# Mutating a minibinder against an EF-Tu/IF-2/RF-3 family GTPase

The target is an EF-Tu/IF-2/RF-3 family GTPase from Eubacteriales, and the sequence used here may be a single domain of it. The site is a surface of β-strands and loops, where hydrophobic side chains lie among charged ones.

Target sequence: MRLFDFLKKTKTDVELYYEEREKQERNASSFCNFGENETFRLTVQDAFSIFGRGTVVVGKIEYGTIKVGDILTLQRIDGTSREVSVMRIELFRKMVNTASAGENVGILLGEIGRNQVGKEDILIK

Starting binder, 78 residues: GEVLIRLRDLPKVKNPLMRRILRFVAPELGKEGAETLVEAPSAKNPNIIYRYRFRIVKITDDGKGEPEVEQSVKKLPN

Predicted starting complex, target first:
């Protein structure tokens, strides 16, 4: 029953996940507050890897802007960090070249695997 | 279970993560039979990794040209 239960749980999980995303989208704010030394910040809420291409992180942009081609610092919750490249951005169910504070996005980061990023990690520029 | 999803039906896919995965995957597969693998952790149990295989099984000619994507899910051992 594991796969079938997963699909049944996924219907329930999908409803909860979908409702949470819709609340975040409705509650999204365009108000920008910059940190003193940061021009962009996003806390990772979810991640998935695409073999041969990299890892997509999902989260809301807390402040600042991002564009395809940007180099970000990934700060892991364990205190380590590394640089990552923005390869693609998904917003409003389409691919975009830029995104700004208040928007919930998917960001394809090049050259990292799923084990190298997790929930609550921070992306900054 | 396997699920057949047309890209034009993405708004009807209830799982928002799955919609996002499909949007990143399908435009770059390019042709029938092309495959890619995606790994995503379970939101409820981070020790469970779901592996999705996406394969273009049909490219429609109904004027949109959007592919149909077959998806399968396997739980990986920890």
């Amino acid at each position: 029953m594991r796969l079938f239960d997963f699909l049944k749980k996924t219907k329930t999980d999908v409803e909860l996940y979908y409702e949470e995303r819709e609340k975040q989208e409705r509650n999204a704010s365009s108000f920008c507050n910059f940190g003193e030394n940061e021009t962009f910040r996003l806390t990772v809420q979810d991640a998935f890897s695409i073999f041969g291409r990299g890892t997509v992180v999902v989260g809301k942009i807390e402040y600042g802007t991002i564009k395809v081609g940007d180099i970000l610092t990934l700060q892991r919750i364990d205190g380590t960090s590394r640089e990552v490249s923005v390869m693609r951005i998904e917003l409003f169910r389409k691919m975009v070249n830029t995104a700004s504070a208040g928007e919930n996005v998917g960001i394809l980061l090049g050259e990292i695997g799923r084990n190298q990023v997790g929930k609550e990690d921070i992306l900054i520029k | 279970g396997e699920v057949l999803i047309r890209l034009r039906d993405l708004p009807k896919v209830k799982n928002p993560l799955m919609r996002r995965i499909l949007r990143f995957v399908a435009p770059e597969l390019g042709k029938e039979g092309a495959e890619t693998l995606v790994e995503a952790p379970s939101a409820k149990n981070p020790n469970i990794i779901y592996r999705y295989r996406f394969r273009i099984v049909k490219i429609t000619d109904d004027g949109k040209g959007e592919p149909e994507v077959e998806q399968s899910v396997k739980k990986l051992p920890n």

Every structure here is modelled, so read each effect on binding as a prediction rather than a measurement.

At the start, the binder's first helix sets Leu17, Arg20, Ile21 and Phe24 against target Phe48, while its second strand makes backbone hydrogen bonds with target Ser49 and Phe51. Each trial mutates the working design, meaning the best binder so far, and is compared with it.

## Trial 1: V38E

Which word fits the V38E variant's binding: stronger or weaker?

Prediction: Weaker.

Val38, on the binder's second strand, rests against target Phe48 and Ile50. With glutamate there, the binder has no reliable placement on the target. A likely reason is the cost of burying a charge among hydrophobic groups. Valine stays.

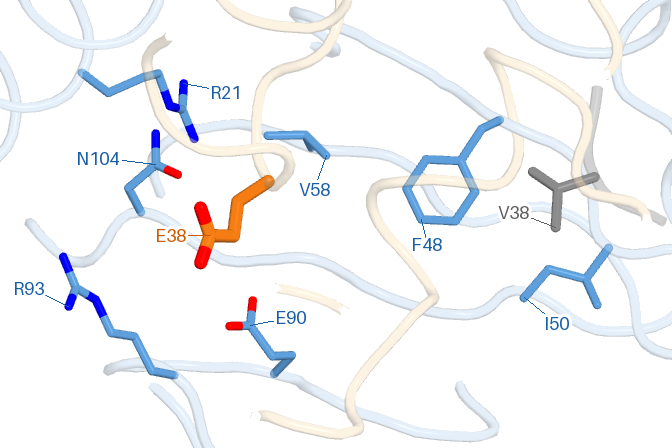
V38E laid onto the earlier pose, with the old side chain gray, the new one orange, and target residues including Phe48 and Ile50 blue. The close-ups each come from a single predicted structure, whose polar contacts are dashed; the text follows the consensus of the predictions, so the two can differ.

## Trial 2: R20H/E28D/L37I

Does R20H/E28D/L37I leave the binder binding better or worse than the working design?

Prediction: Better.

In the binder's helix, Arg20 lies against target Phe48, Val58, Val105 and Gly106, salt-bridges Glu90 and hydrogen-bonds Asn104. The compact His20 keeps Phe48 and Val58 and hydrogen-bonds Glu90. Binder Asp28 retains the salt bridge to target Arg53 but loses the one to Arg88. On the strand, Ile37 meets target Phe51 as leucine did. The pose shifts, and no single mutation can take the credit. All three carry forward.

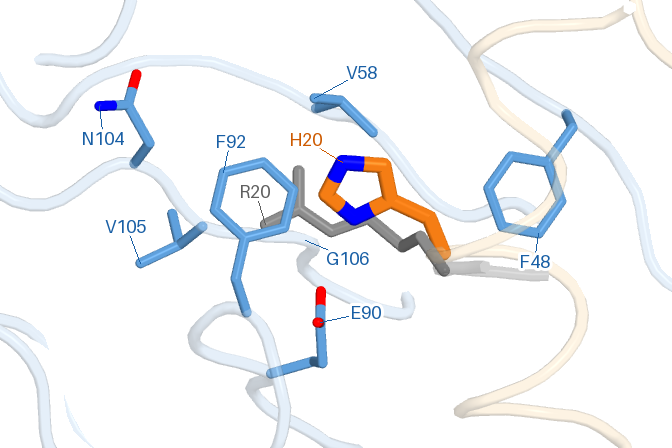
R20H with target residues including Phe48, Val58, Glu90 and Asn104.

## Trial 3: V38L

For binding to the target, is V38L an upgrade or a downgrade?

Prediction: A large downgrade.

Leucine is hydrophobic, like the valine that sits by target Phe48 and Ile50, yet no dependable bound arrangement emerges. Shape probably matters here too: valine is short and β-branched, which suits a strand, and leucine and glutamate are neither. The mutation is dropped.

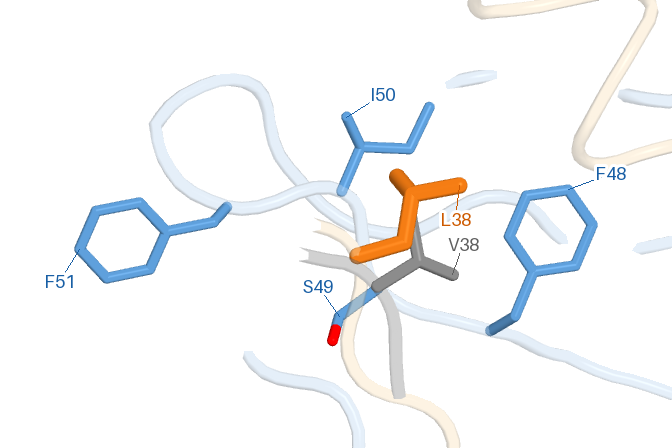
V38L beside target Phe48, Ser49, Ile50 and Phe51.

## Trial 4: I21W

Could I21W give the binder a tighter hold on the target?

Prediction: No, a far looser hold.

Ile21 reaches from the binder's helix onto target Phe48. With tryptophan, the model cannot place the binder with any certainty, which suggests that the bulky ring does not fit. Isoleucine stays.

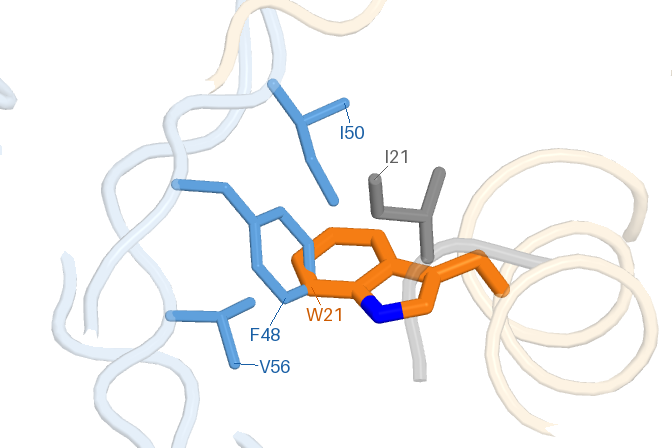
I21W laid onto the earlier pose, near target Phe48, Ile50 and Val56.

## Trial 5: L17R

Pick the word for the L17R variant's binding: stronger or weaker?

Prediction: Stronger.

Leu17, early in the binder's helix, touches target Asp46 and Phe48. Arginine instead forms a salt bridge with Asp46 and lies against target Tyr18. As the pose shifts, binder Arg19 pairs with target Glu22, although binder Arg23 nears the like-charged target Arg93. The new charge pairs may outweigh that repulsion. L17R joins the working design.

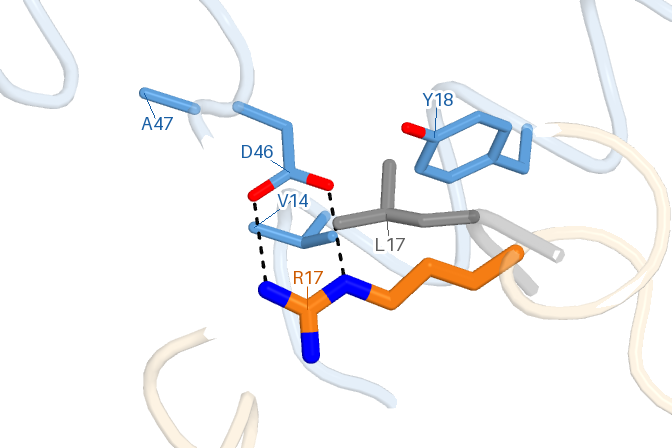
L17R near target Tyr18 and Asp46, with the old binder laid onto the new pose.

## Trial 6: R17L/A34D/P67L

Is binding better or worse with R17L/A34D/P67L than in the working design?

Prediction: Far worse.

The variant removes the arginine that meets target Asp46 and Tyr18. It also changes Ala34 in the binder's second strand and Pro67 in a loop, neither of which steadily touches the target. No trustworthy pose results, so contacts cannot tell us which mutation is responsible. None is kept.

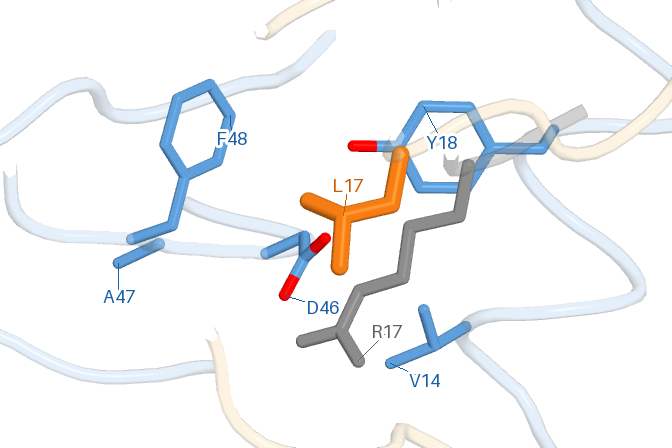
R17L laid onto the earlier pose, near target Tyr18, Asp46 and Phe48.

## Trial 7: P27A

Would you call P27A an upgrade or a downgrade for binding?

Prediction: An upgrade.

Pro27, in the binder's helix, has no lasting contact with the target, whereas alanine nestles against target Lys94 and Met95. Alanine also restores a backbone NH, which may steady the helix. In the shifted pose, binder Asp28 gains a backbone hydrogen bond to target Arg88, and binder Glu66 a salt bridge to target Arg93. P27A carries forward.

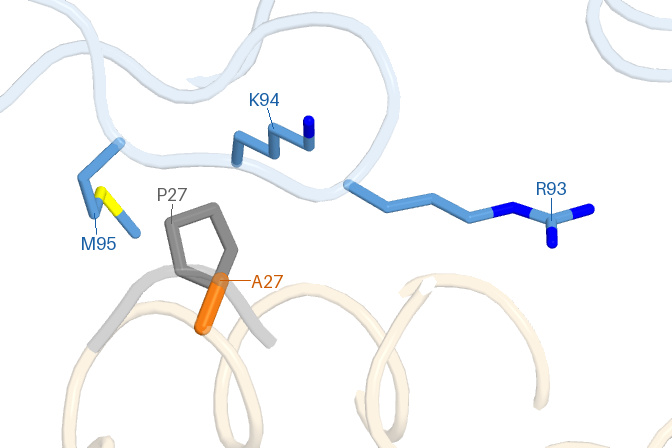
P27A near target Arg93, Lys94 and Met95, with the old binder laid onto the new pose.

## Trial 8: E39R

Might E39R tighten the binder's hold?

Prediction: No, the hold stays similar.

Glu39, on the binder's second strand, pairs its backbone with target Ser49 and its charge with target Arg114. Arginine loses the salt bridge but keeps the backbone bond, suggesting that this charge pair is dispensable. The working design keeps glutamate.

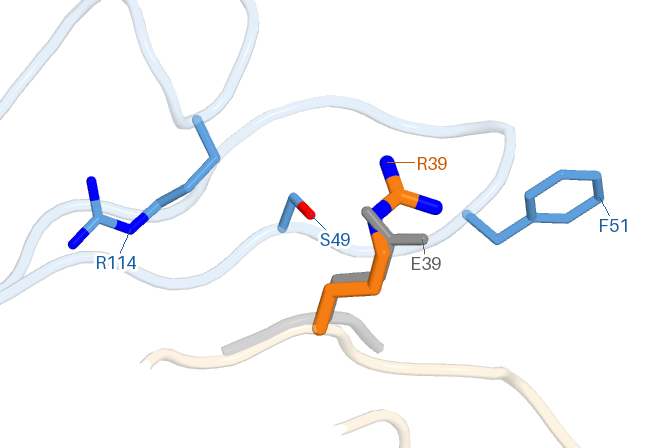
E39R beside target Ser49, Phe51 and Arg114.

## Trial 9: R17D

Stronger or weaker: which describes binding with R17D?

Prediction: Much weaker.

Binder Arg17 offers target Asp46 an opposite charge and leans on target Tyr18. Aspartate gives up both interactions and puts a negative charge beside Asp46. Repulsion plausibly contributes to the loss and to the shift in pose. The mutation is discarded.

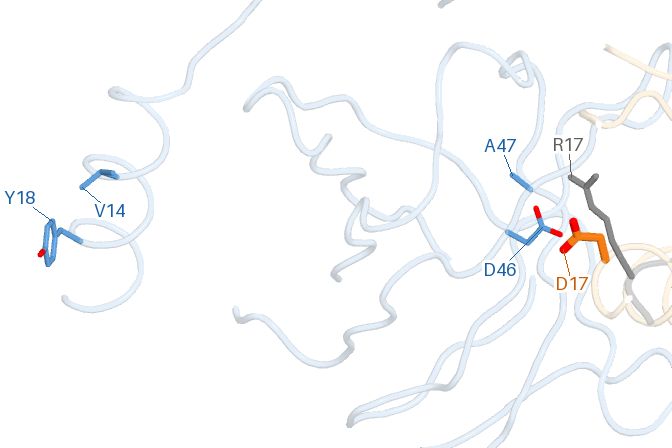
R17D with target Val14, Tyr18, Asp46 and Ala47.

## Trial 10: T36V

Does T36V make the binder bind better or worse than the working design?

Prediction: Far worse.

Thr36, on the binder's second strand, sits against target Ile50. Valine is nearly the same shape, yet it only grazes Ile50, and the pose moves. The threonine hydroxyl may matter, but the contacts do not explain so large a loss. Threonine stays.

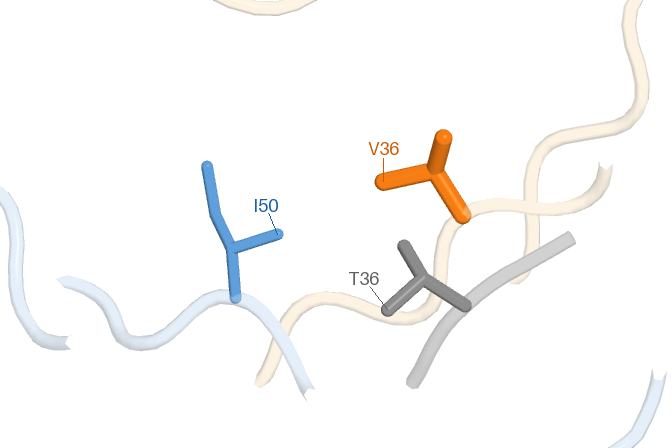
T36V near target Ile50, with the old binder laid onto the new pose.

## Trial 11: I49K

Is the I49K variant an upgrade or a downgrade in binding?

Prediction: A downgrade.

Ile49, on the binder's third strand, lies against target Arg114. Lysine makes no persistent target contact, and the pose shifts. An arginine's carbon chain can accept a hydrophobic neighbour, whereas another positive charge is probably unwelcome. Isoleucine is retained.

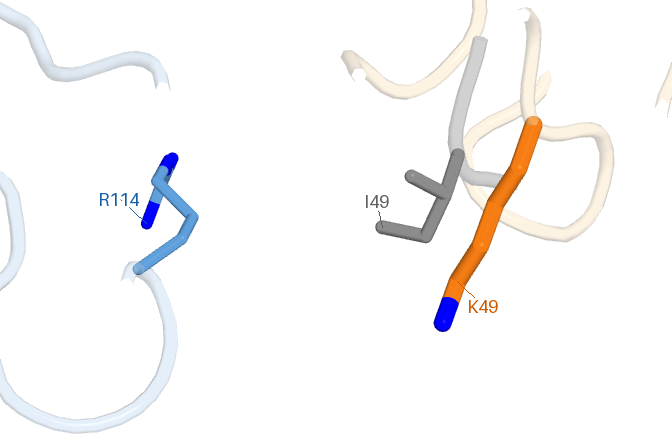
I49K beside target Arg114.

## Trial 12: R23D

Could R23D strengthen the binder's grip?

Prediction: No, a much looser grip.

Arg23, in the binder's helix, salt-bridges target Glu22 and Glu25 while sitting near the positive target Arg21 and Arg93. Aspartate pairs with Arg93 but forfeits the glutamates, and binder Glu66 loses its own bridge to Arg93. Relieving the repulsion apparently costs more than it returns. Arg23 stays.

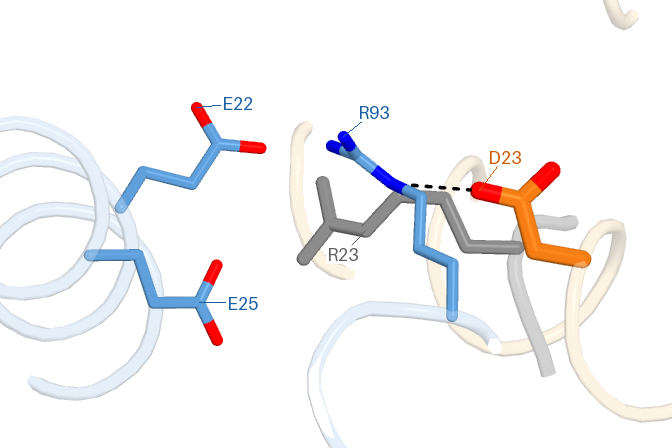
R23D with target Glu22, Glu25 and Arg93.

## Trial 13: I37L/E39D/A40G

Which would you choose for binding with I37L/E39D/A40G: stronger or weaker?

Prediction: Much weaker.

All three lie on the binder's second strand. Leu37 and Asp39 keep their backbone bonds to target Phe51 and Ser49, and both now touch Phe51, but the salt bridge to target Arg114 disappears. Gly40, like alanine, only brushes target Phe48. Glycine's flexibility could loosen the strand, though this trial cannot separate the mutations. All are dropped.

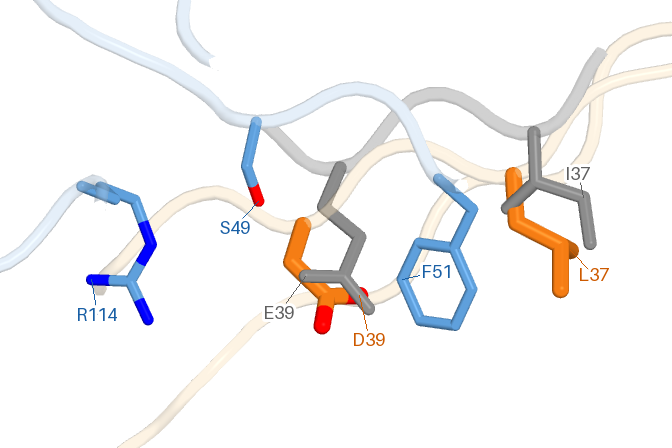
E39D and I37L beside target Ser49, Phe51 and Arg114.

## Trial 14: N15F

With N15F, is binding better or worse than in the working design?

Prediction: Far worse.

Asn15, in the loop before the binder's helix, skims target Phe6, Leu7 and Glu15. Phenylalanine finds no steady partner, and in the altered pose binder Pro16 and Arg17 leave target Tyr18. Asparagine often caps the start of a helix, so its role may be structural. It stays.

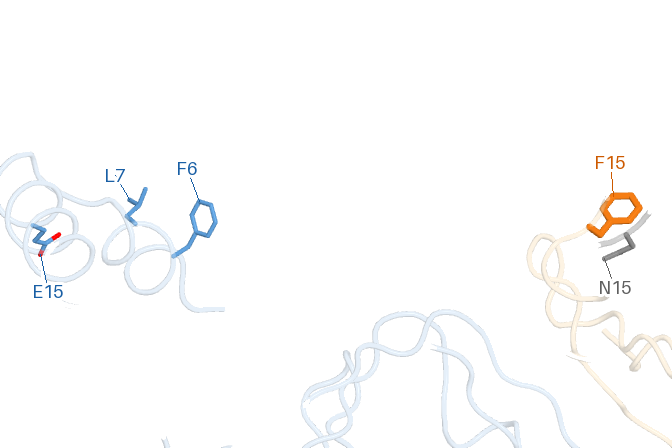
N15F with target Phe6, Leu7 and Glu15.

## Trial 15: I21F

Upgrade or downgrade: what does I21F mean for binding?

Prediction: A large downgrade.

Binder Ile21 touches target Phe48, and phenylalanine reaches target Ile50 and Val56 as well. The pose shifts, however. As with tryptophan, an aromatic ring here may keep the helix from seating well, despite the added contacts. Ile21 remains.

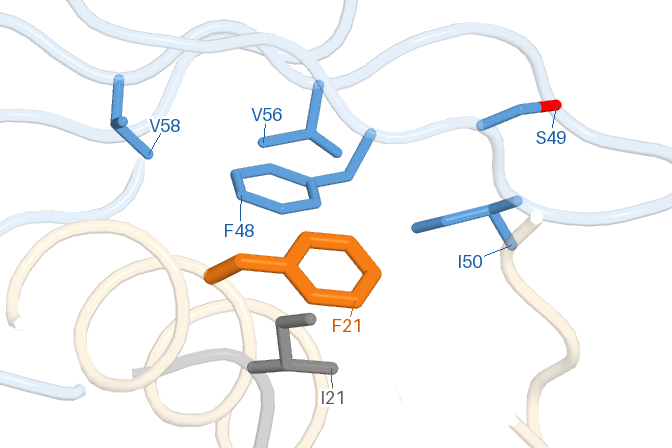
I21F among target residues including Phe48, Ile50 and Val56.

## Trial 16: V38L

Could V38L tighten the hold now that the working design carries L17R and P27A?

Prediction: No, a far looser hold.

This time there is a pose to inspect. Binder Val38 touches target Phe48, and leucine adds target Ile50, but the binder moves and its His20 loses target Tyr18. The repeated result supports the inference that this position needs a compact side chain. Valine stays.

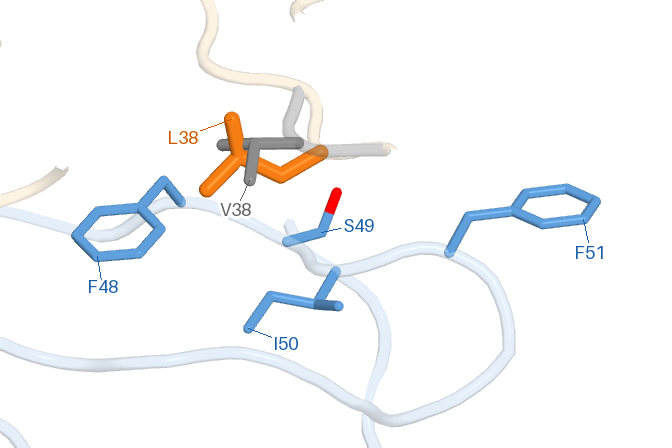
V38L with target Phe48, Ser49, Ile50 and Phe51.

## Trial 17: K75R

Is stronger or weaker the word for the K75R variant's binding?

Prediction: Weaker.

Position 75 is on the binder's fourth strand, where neither lysine nor arginine keeps contact with the target. The pose shifts, but no contact at this position explains the loss. Lysine is kept.

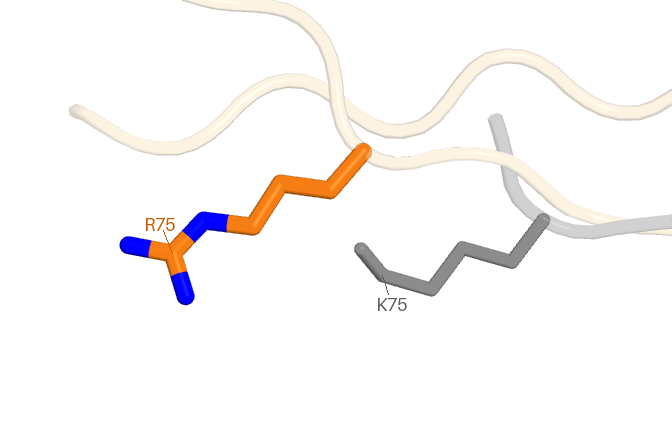
K75R with the old binder laid onto the new pose and no target residue close enough to draw.

## Trial 18: R17L

Does R17L alone leave the binder binding better or worse than the working design?

Prediction: Better.

Binder Leu17 trades arginine's salt bridge with target Asp46 and contact with target Tyr18 for packing against Asp46 and Phe48. The pose shifts, bringing binder Arg23 onto target Glu90. This reverses trial 5, and the only other sequence difference is P27A, so the preference at position 17 may depend on how the helix sits. The result also hints that A34D or P67L drove the loss in trial 6, although that variant still had Pro27. R17L is kept.

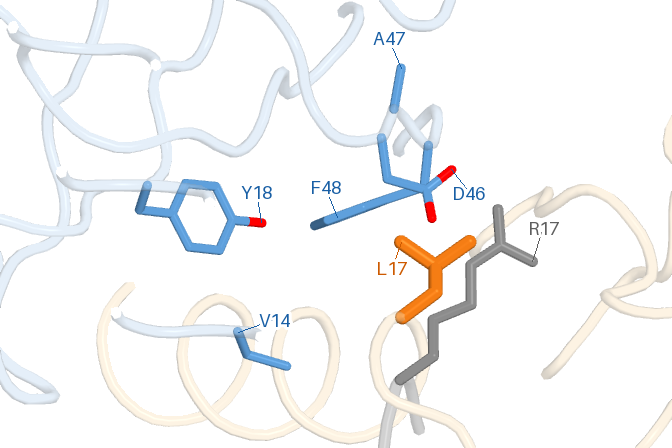
R17L beside target residues including Tyr18, Asp46 and Phe48.

## The resulting design: R20H/P27A/E28D/L37I

The best design overall comes from trial 18. It is predicted to bind far better than the starting binder, and its interface is modelled with confidence.

Final sequence: GEVLIRLRDLPKVKNPLMRHILRFVAADLGKEGAETIVEAPSAKNPNIIYRYRFRIVKITDDGKGEPEVEQSVKKLPN

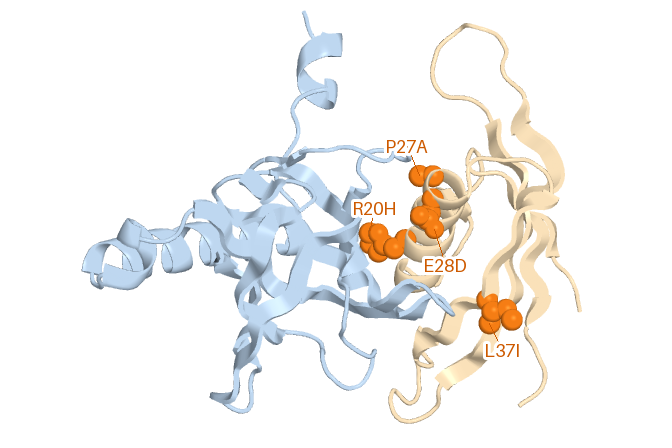
The whole final complex, with the target pale blue, the binder pale orange, and the side chains that differ from the start as orange spheres.

## What does this target want from a binder?

The predictions favor a closely fitted hydrophobic core around target Phe48 and Ile50. Binder Phe24 spans that patch and reaches target Val56 and Met95, supported by binder Leu17, Ile21, Thr36 and Val38. Positions 21 and 38 do best with their β-branched hydrophobic side chains, and position 36 prefers threonine to valine. Position 17 takes leucine or arginine according to context, with leucine favored alongside Ala27, a small helix-forming residue that meets target Lys94 and Met95.

Beside the core, the favored design pairs the backbone of binder residues 37 and 39 with target Phe51 and Ser49, and sets His20 against target Val58. Complementary charges line the rim: binder Arg23 with target Glu90, binder Asp28 with target Arg53 and Arg88, and binder Glu66 with target Arg93.

In the binder, the predictions disfavor aromatic rings at 15 and 21, longer side chains at 38, aspartate at 17 or 23, and lysine at 49. Added contacts need not improve predicted binding, and a mutation accepted early is worth testing again once the design around it has changed.